# Nanobody substitutions at an IS110 transposase interface

Target, an IS110 family transposase from Streptococcaceae (possibly a single domain): MKDALLIARKLRSDETPERYQNDERMNELKELTRYQNRLIQDRSKNKNLYVRLLDIVFPELHSVVGDLHNNYVYELLTQYPTPAKIKRARLSSLLNISYLTADKAKNIQEAAVLTIGNLHQL

Starting binder, a 118-residue nanobody (VHH): EVQLVESGGGLVQPGRSLTLSCAASGFTVSGYVLGWYRQAPGKQRELVAAISRNGTYYADSVKGRFTISRDNAKNSIYLQMNSLRPEDTALYYCARFEPGVDEDDDVWGQGTQVTVSS

Backbone model:
């Protein structure tokens, strides 16, 4: 019912002066802009939490990758969520991660071997 | 059926060159990480070279001498081996490398023997 009513209002708008059509498009833009702003704030909060959690579970990672927010770091941690899994990963398998170079993969694995978070290896 | 078939191995003298080929079937090479392992008698497998969309990898023992390449039209990868040494003697395997920690998920060829001897 709500969707049908919204469609009918849009069809009536198409029959009205151009001013009404511009007002409807402007309201849609305002709502999308507000939604985008909420998403930006939520993303910022999640990025901060992500950094704090990594400083606890894998503190050495930041210095090796330089920017914890690179997409390859997100993809790495999605597939290999612990230093123990990173340590066990074969270099050849890590090359499946987009934009992860072999040199970075080797450095990240070395950091995983040496991390104080290595208590989860068992 | 996914398959990898190596060819081009053989007996060569030190200092010479050899090109290994790996023909893939059942998948398109451009979408995957592929490369070469080698295993000498009594030794563990060693990753020699790999190629992906992000670039190439070479073991330190072969840098500057070996070149991996991909030909998407022939659905194949190649290993150009220059300045061969006796230490390069091994069974060379082509592989498609899967994500994750379990090497049982990889696709392996049957291997091709390279012997470098004077």
């Amino acid at each position: 019912m709500k969707d049908a009513l919204l469609i009918a209002r849009k069809l009536r708008s198409d029959e009205t002066p151009e001013r009404y059509q511009n007002d409807e498009r402007m309201n849609e833009l305002k709502e999308l802009t507000r939604y985008q702003n909420r998403l930006i704030q939520d993303r910022s909060k999640n990025k901060n939490l992500y950094v704090r959690l990594l400083d606890i579970v894998f503190p050495e990672l930041h210095s090796v990758v330089g920017d914890l927010h690179n997409n390859y770091v997100y993809e790495l941690l999605t597939q290999y969520p612990t230093p123990a899994k990173i340590k066990r990963a074969r270099l050849s398998s890590l090359l499946n991660i987009s934009y992860l170079t072999a040199d970075k993969a080797k450095n990240i694995q070395e950091a995983a071997v040496l991390t104080i978070g290595n208590l989860h290896q068992l | 059926e996914v398959q990898l078939v190596e060819s081009g191995g053989g007996l060569v003298q030190p200092g010479r060159s050899l090109t290994l080929s790996c023909a893939a079937s059942g998948f398109t090479v451009s979408g995957y990480v592929l490369g070469w392992y080698r295993q000498a008698p009594g030794k563990q497998r060693e990753l020699v070279a790999a190629i992906s969309r992000n670039g190439t990898y070479y073991a330190d023992s072969v840098k500057g001498r070996f070149t991996i390449s991909r030909d998407n039209a022939k659905n194949s990868i190649y290993l150009q081996m220059n300045s061969l040494r006796p230490e390069d003697t091994a069974l060379y395997y082509c592989a498609r490398f899967e994500p994750g920690v379990d090497e049982d998920d990889d696709v392996w060829g049957q291997g091709t023997q390279v012997t470098v001897s004077s």

The site lies between target Q79 and K106. Its helices carry residues such as K85, R88, S92, L95 and N96, while loops supply Y80, A89, R90 and the stretch from I97 to T101. Numbering runs sequentially along each chain and follows no antibody scheme.

All structures and binding outcomes here are computed predictions, and none is measured in an assay. Each candidate is built on the working design, the best so far, and compared with it.

## The CDR2 and CDR3 loops

P99→N replaces a binder proline in CDR3. Its contacts are unknown, since the starting design cannot be placed reliably on the target. Upon this substitution, the complex is predicted to form less readily. The candidate cannot be placed either, so no contact explains the result.

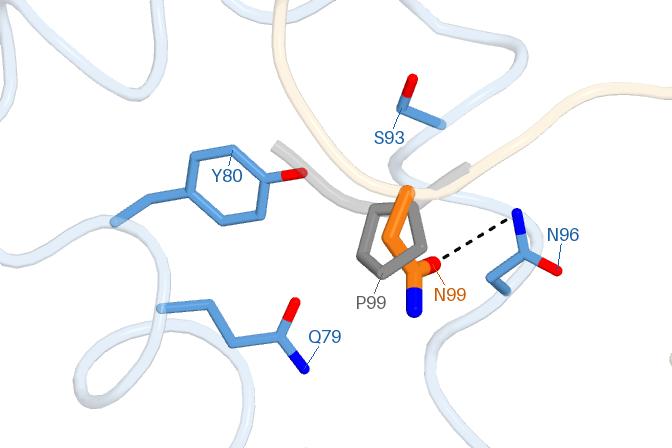
P99→N near target Q79, Y80, S93 and N96, with the old side chain gray, the new one orange and target residues blue. Each close-up shows one of several predicted models, with close polar atoms joined by dashes; the text goes by what most predictions agree on, which may be fewer bonds.

N54→R alters a CDR2 asparagine whose partners are likewise unknown. The predicted change in binding is a decrease. Placement stays uncertain, so a poor fit for the long, charged arginine is only a guess.

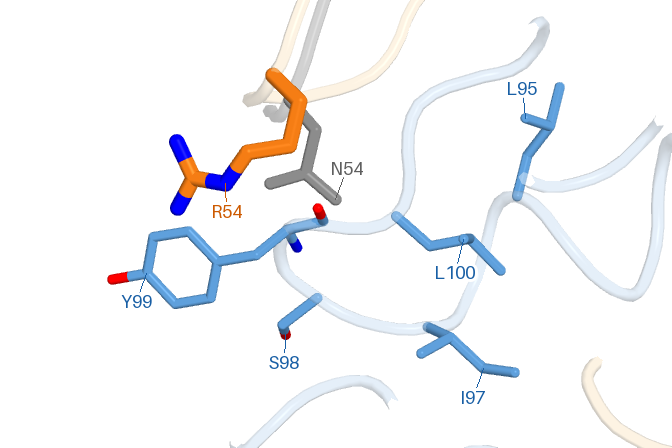
N54→R beside target L95 and I97 through L100.

V101→Y exchanges a CDR3 valine, also without assigned contacts, for an aromatic residue. Predicted affinity improves, and this becomes the working design. The binder now takes a defined position, with its Y101 against target Y80, K85, R88 and A89. The broad ring probably anchors CDR3 by covering the target tyrosine and the aliphatic stems of lysine and arginine.

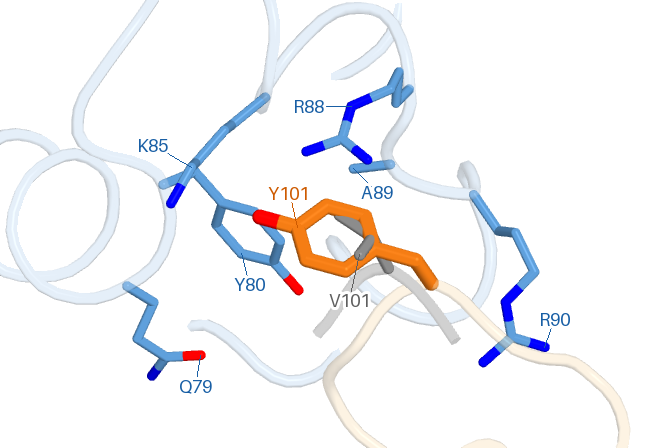
V101→Y among target Y80, K85, R88 and A89.

N54→W/Y57→M/G100→V changes both loops. Binder N54 hydrogen-bonds to the backbone of target L95, I97, Y99 and L100 and lies against S98 and Y99. Binder Y57 rests on target L91 and A102, and the backbone of binder G100 hydrogen-bonds to target Y80 and S93. With these substitutions in place, the binder is expected to hold the target far more loosely. It has no reliable placement. Added bulk at 54 or 100 may crowd the interface, but the effects cannot be separated.

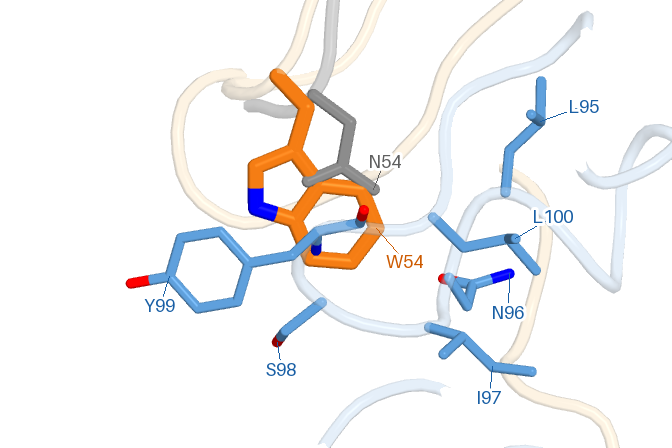
N54→W laid onto the earlier design's pose, beside target L95 through L100.

## CDR1 and the flanks of CDR3

D106→Y replaces the CDR3 aspartate that forms a salt bridge with target R90. The computed verdict is a greatly impaired binder. No dependable binding mode remains, perhaps because tyrosine both removes the charge pair and is too large for this spot.

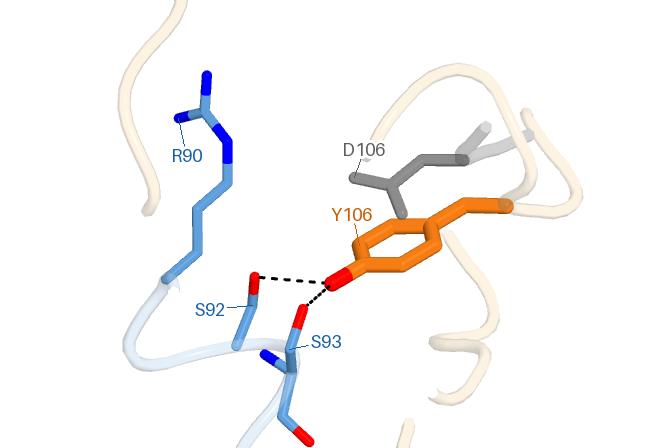
D106→Y near target R90, S92 and S93.

G31→D/V33→G/D106→H alters the same salt-bridging aspartate along with two CDR1 residues. Binder G31 has no lasting contact, while V33 leans on target L95 and N96. This candidate is predicted to bind more strongly than the working design, and all three substitutions are carried forward.

Binder D31 still has no steady partner, the G33 backbone hydrogen-bonds to target N96, and binder H106 sits against target S92 and hydrogen-bonds to it. Binder F97 gains contact with target L95, possibly using room vacated by the valine. Meanwhile, binder E98 loses its backbone hydrogen bond to target R90, and binder P99 leaves target N96. The salt bridge appears dispensable in this combination, though no single substitution can be credited.

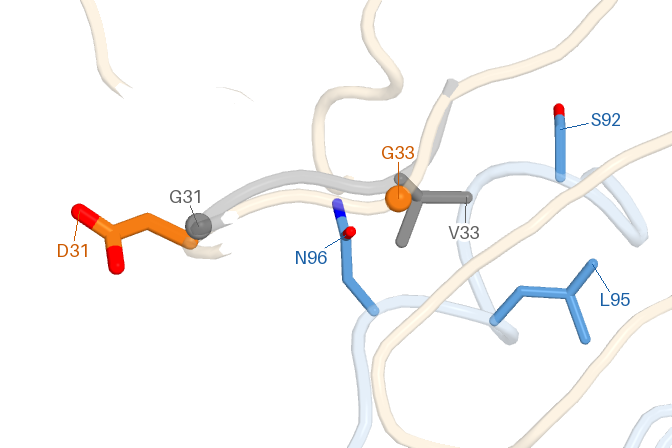
V33→G and G31→D with target S92, L95 and N96.

F97→L shrinks a CDR3 residue that covers target S92 and L95 and makes a backbone hydrogen bond to target N96. Upon this change, the modelled complex forms far less readily. The binder's position becomes uncertain. Leucine is also hydrophobic, so the reach and flat face of the ring seem to be what this helix surface needs.

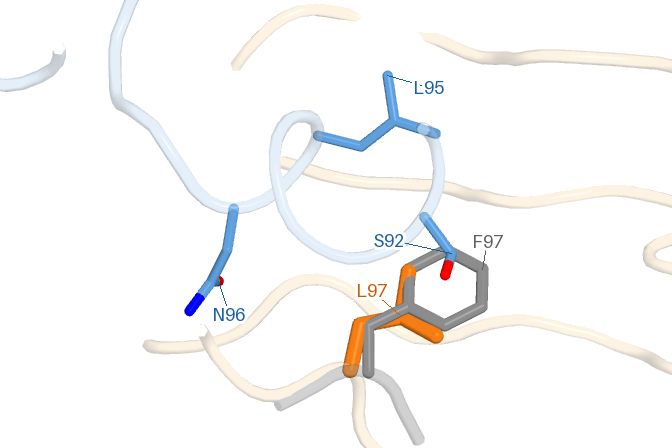
F97→L near target S92, L95 and N96.

## The CDR3 turn and the CDR2 edge

G100→D adds a side chain where the binder backbone hydrogen-bonds to target Y80 and S93. The predicted change in binding is a large decrease. No trustworthy arrangement emerges. Glycine may permit a tight turn or close approach that a side chain obstructs.

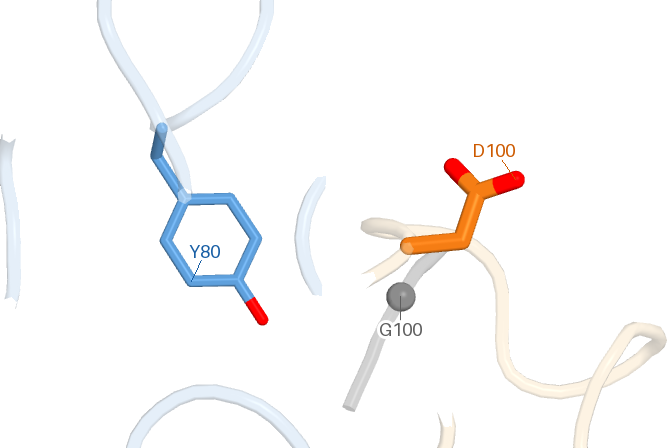
G100→D beside target Y80.

N54→A removes the binder amide that hydrogen-bonds to the backbone of target I97, Y99 and L100 and lies against the latter two. Predicted affinity improves over the working design, and the substitution is kept. Binder A54 nestles against target Y99, L100 and T101. A small residue probably fits this loop well enough to outweigh the lost hydrogen bonds, which agrees with the poor showing of arginine and of the candidate containing tryptophan.

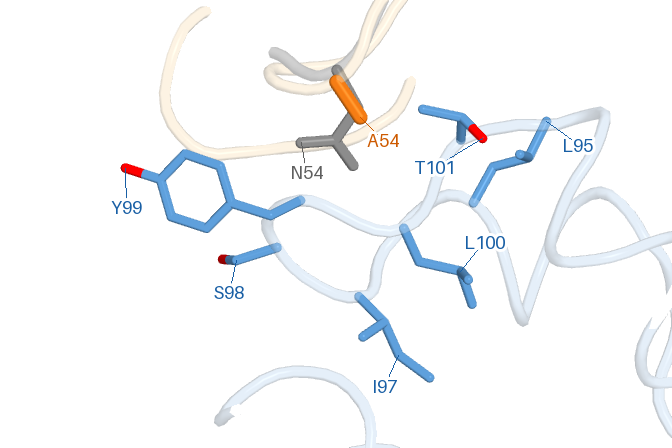
N54→A with target L95 and I97 through T101.

S52→N lengthens a CDR2 serine that only grazes target L95. Once asparagine is in place, the binder is expected to bind more tightly, and this becomes the working design. Binder N52 hydrogen-bonds to the backbone of target L95, I97 and L100 and touches S98. Binder R53 now settles against target S98 and Y99, pairing backbone to backbone with S98.

Backbone hydrogen bonds are lost from binder G33 and F97 to target N96, and from binder E98 to target S93. The likely compensation is that the amide reaches loop backbone groups that serine cannot, taking over much of the former role of binder N54.

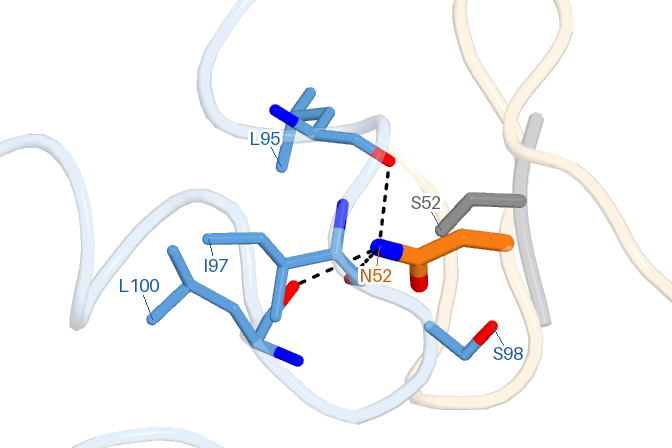
S52→N beside target L95, I97, S98 and L100.

## Around target L95 and N96

G33→D/R53→Y/Y101→N involves every CDR. Binder G33 just brushes target L95 and N96, binder R53 holds target S98 and Y99, and binder Y101 covers target Y80, K85, R88 and A89. The predicted verdict is a severely impaired binder. Its placement is unresolved. Losing the ring at 101 is a plausible cause, but either of the other substitutions could also be responsible.

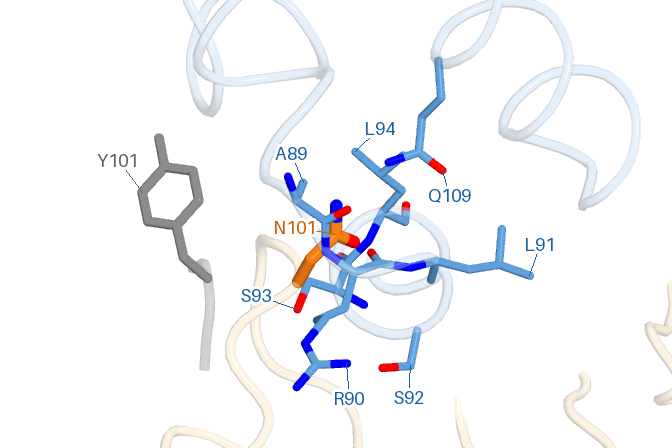
Y101→N laid onto the earlier design's pose, with target A89 through L94 and Q109.

G33→V restores the original valine where the binder glycine lightly meets target L95 and N96. This candidate is computed to bind far more weakly than the working design. It cannot be positioned with confidence. Valine is compatible with a defined complex in an earlier design, so the need for glycine probably depends on context: with the other substitutions present, there may no longer be room for a side chain.

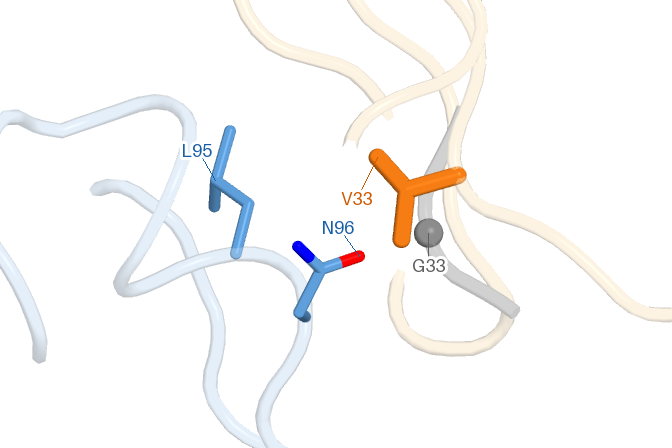
G33→V near target L95 and N96.

P99→V replaces the CDR3 proline, which now rests on target Q79 and N96. Upon this substitution, the complex is predicted to form less readily. Binder V99 keeps only the Q79 contact, although binder E98 and G100 gain backbone hydrogen bonds to target S93. Since asparagine also does worse here, proline's rigidity may help shape the loop.

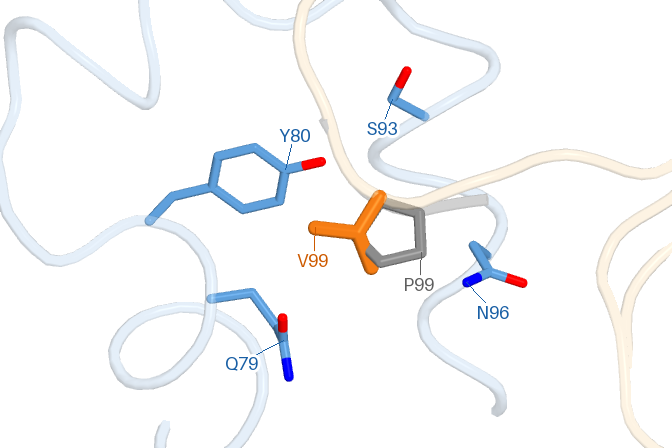
P99→V with target Q79, Y80, S93 and N96.

## The CDR1 rim and the middle of CDR3

D31→N neutralizes a CDR1 residue in marginal contact with target S98. Predicted binding shows essentially no change, and the working design keeps its aspartate. The asparagine is equally peripheral, suggesting that the charge matters little.

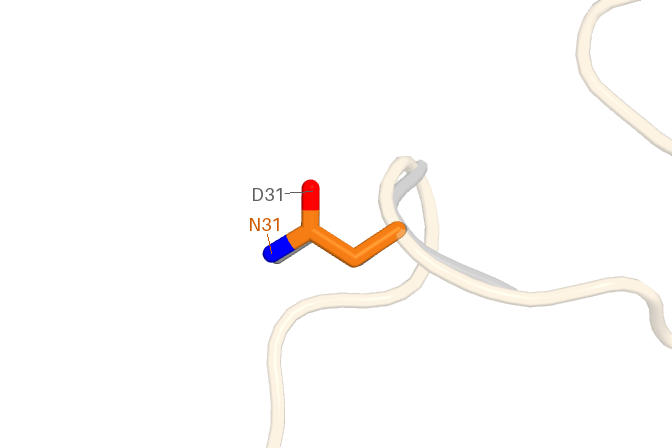
D31→N, with no target residue close enough to draw.

E103→I replaces a CDR3 glutamate that lies along target R90 and hydrogen-bonds to target S92. Predicted affinity is roughly retained, and the substitution is not carried forward. Isoleucine keeps the R90 contact without the hydrogen bond, while binder framework residue Y37 gains packing against target S92. The bond seems to be either minor or compensated.

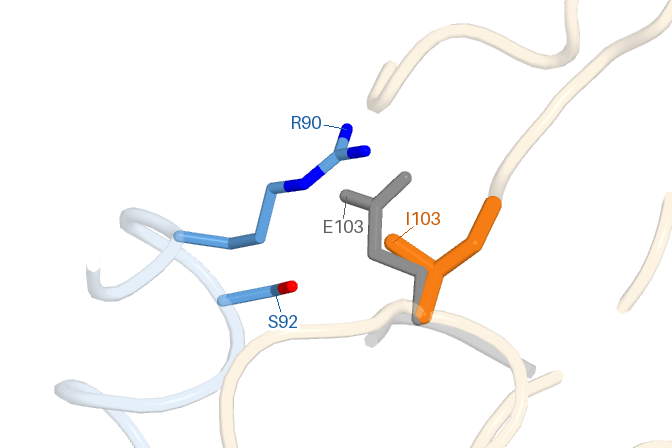
E103→I near target R90 and S92.

G100→L puts a hydrophobic side chain on the binder glycine whose backbone hydrogen-bonds to target Y80. With leucine in place, the modelled binder holds the target much more loosely. The backbone bond shifts to target S93, binder E98 also gains one to S93, and binder P99 loses target N96. Charged and hydrophobic replacements both fare badly, which points to a constraint of space or backbone geometry.

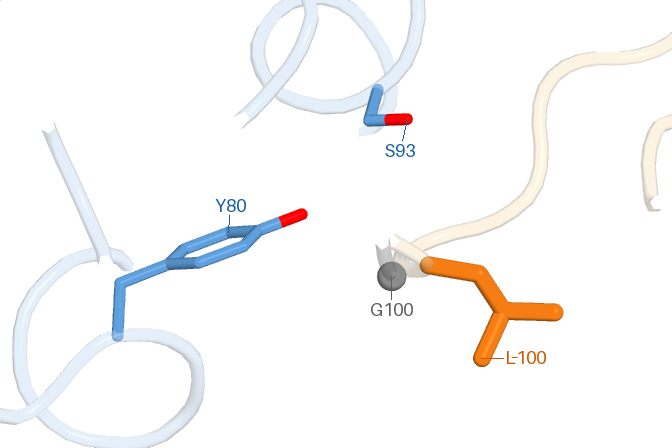
G100→L beside target Y80 and S93.

E103→D shortens the binder glutamate that touches target R90 and hydrogen-bonds to target S92. The computed verdict is a roughly equivalent binder, so the working design stands. Aspartate keeps the S92 bond and forms a salt bridge with R90, and binder G100 gains a backbone hydrogen bond to target S93. These additions bring no clear benefit, perhaps because water competes for such polar groups.

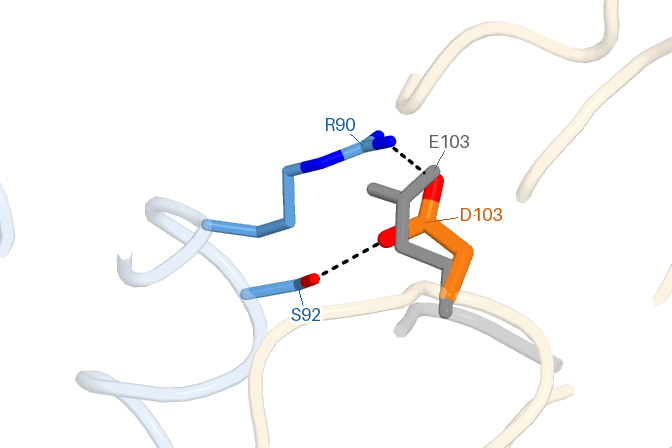
E103→D near target R90 and S92.

## The whole interface

The best design is the one reached with S52→N. It carries G31→D/V33→G/S52→N/N54→A/V101→Y/D106→H and is predicted to bind far better than the start, with a confidently modelled interface.

Final sequence: EVQLVESGGGLVQPGRSLTLSCAASGFTVSDYGLGWYRQAPGKQRELVAAINRAGTYYADSVKGRFTISRDNAKNSIYLQMNSLRPEDTALYYCARFEPGYDEDDHVWGQGTQVTVSS

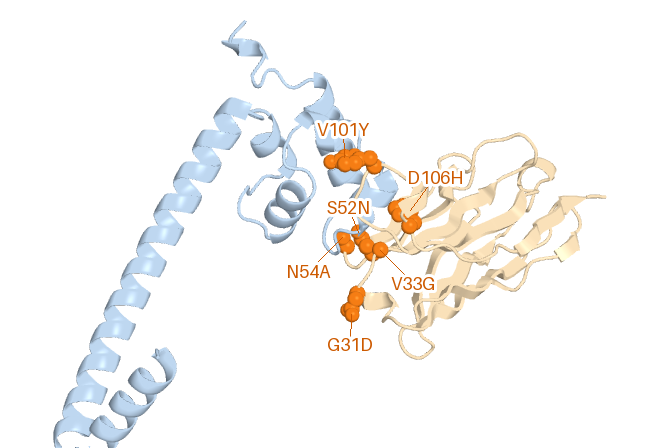
The whole final complex, with the target pale blue, the binder pale orange and side chains that differ from the start as orange spheres.

In CDR3, the predictions favor aromatic residues on either side of a proline and glycine turn. Binder Y101 covers target Y80, K85, R88 and A89, while binder F97 covers target S92, L95 and N96. Between them, P99 meets target Q79 and N96, and the G100 backbone bonds to target Y80.

Against the target loop from I97 to T101, they favor an amide at binder 52 to bond with the backbone and a small residue at 54, with R53 between them pairing with target S98. Binder Y57 rests on target L91, A102 and K106, and binder Y37 and H106 hydrogen-bond to target S92, though no candidate isolates these contributions.

Binder position 31 accepts aspartate or asparagine, and 103 accepts either acid or isoleucine. The predictions disfavor side chains at 100 or, in the final setting, at 33. They also argue against bulk at 54, tyrosine at 106, replacing the proline at 99, and giving up either aromatic ring in CDR3.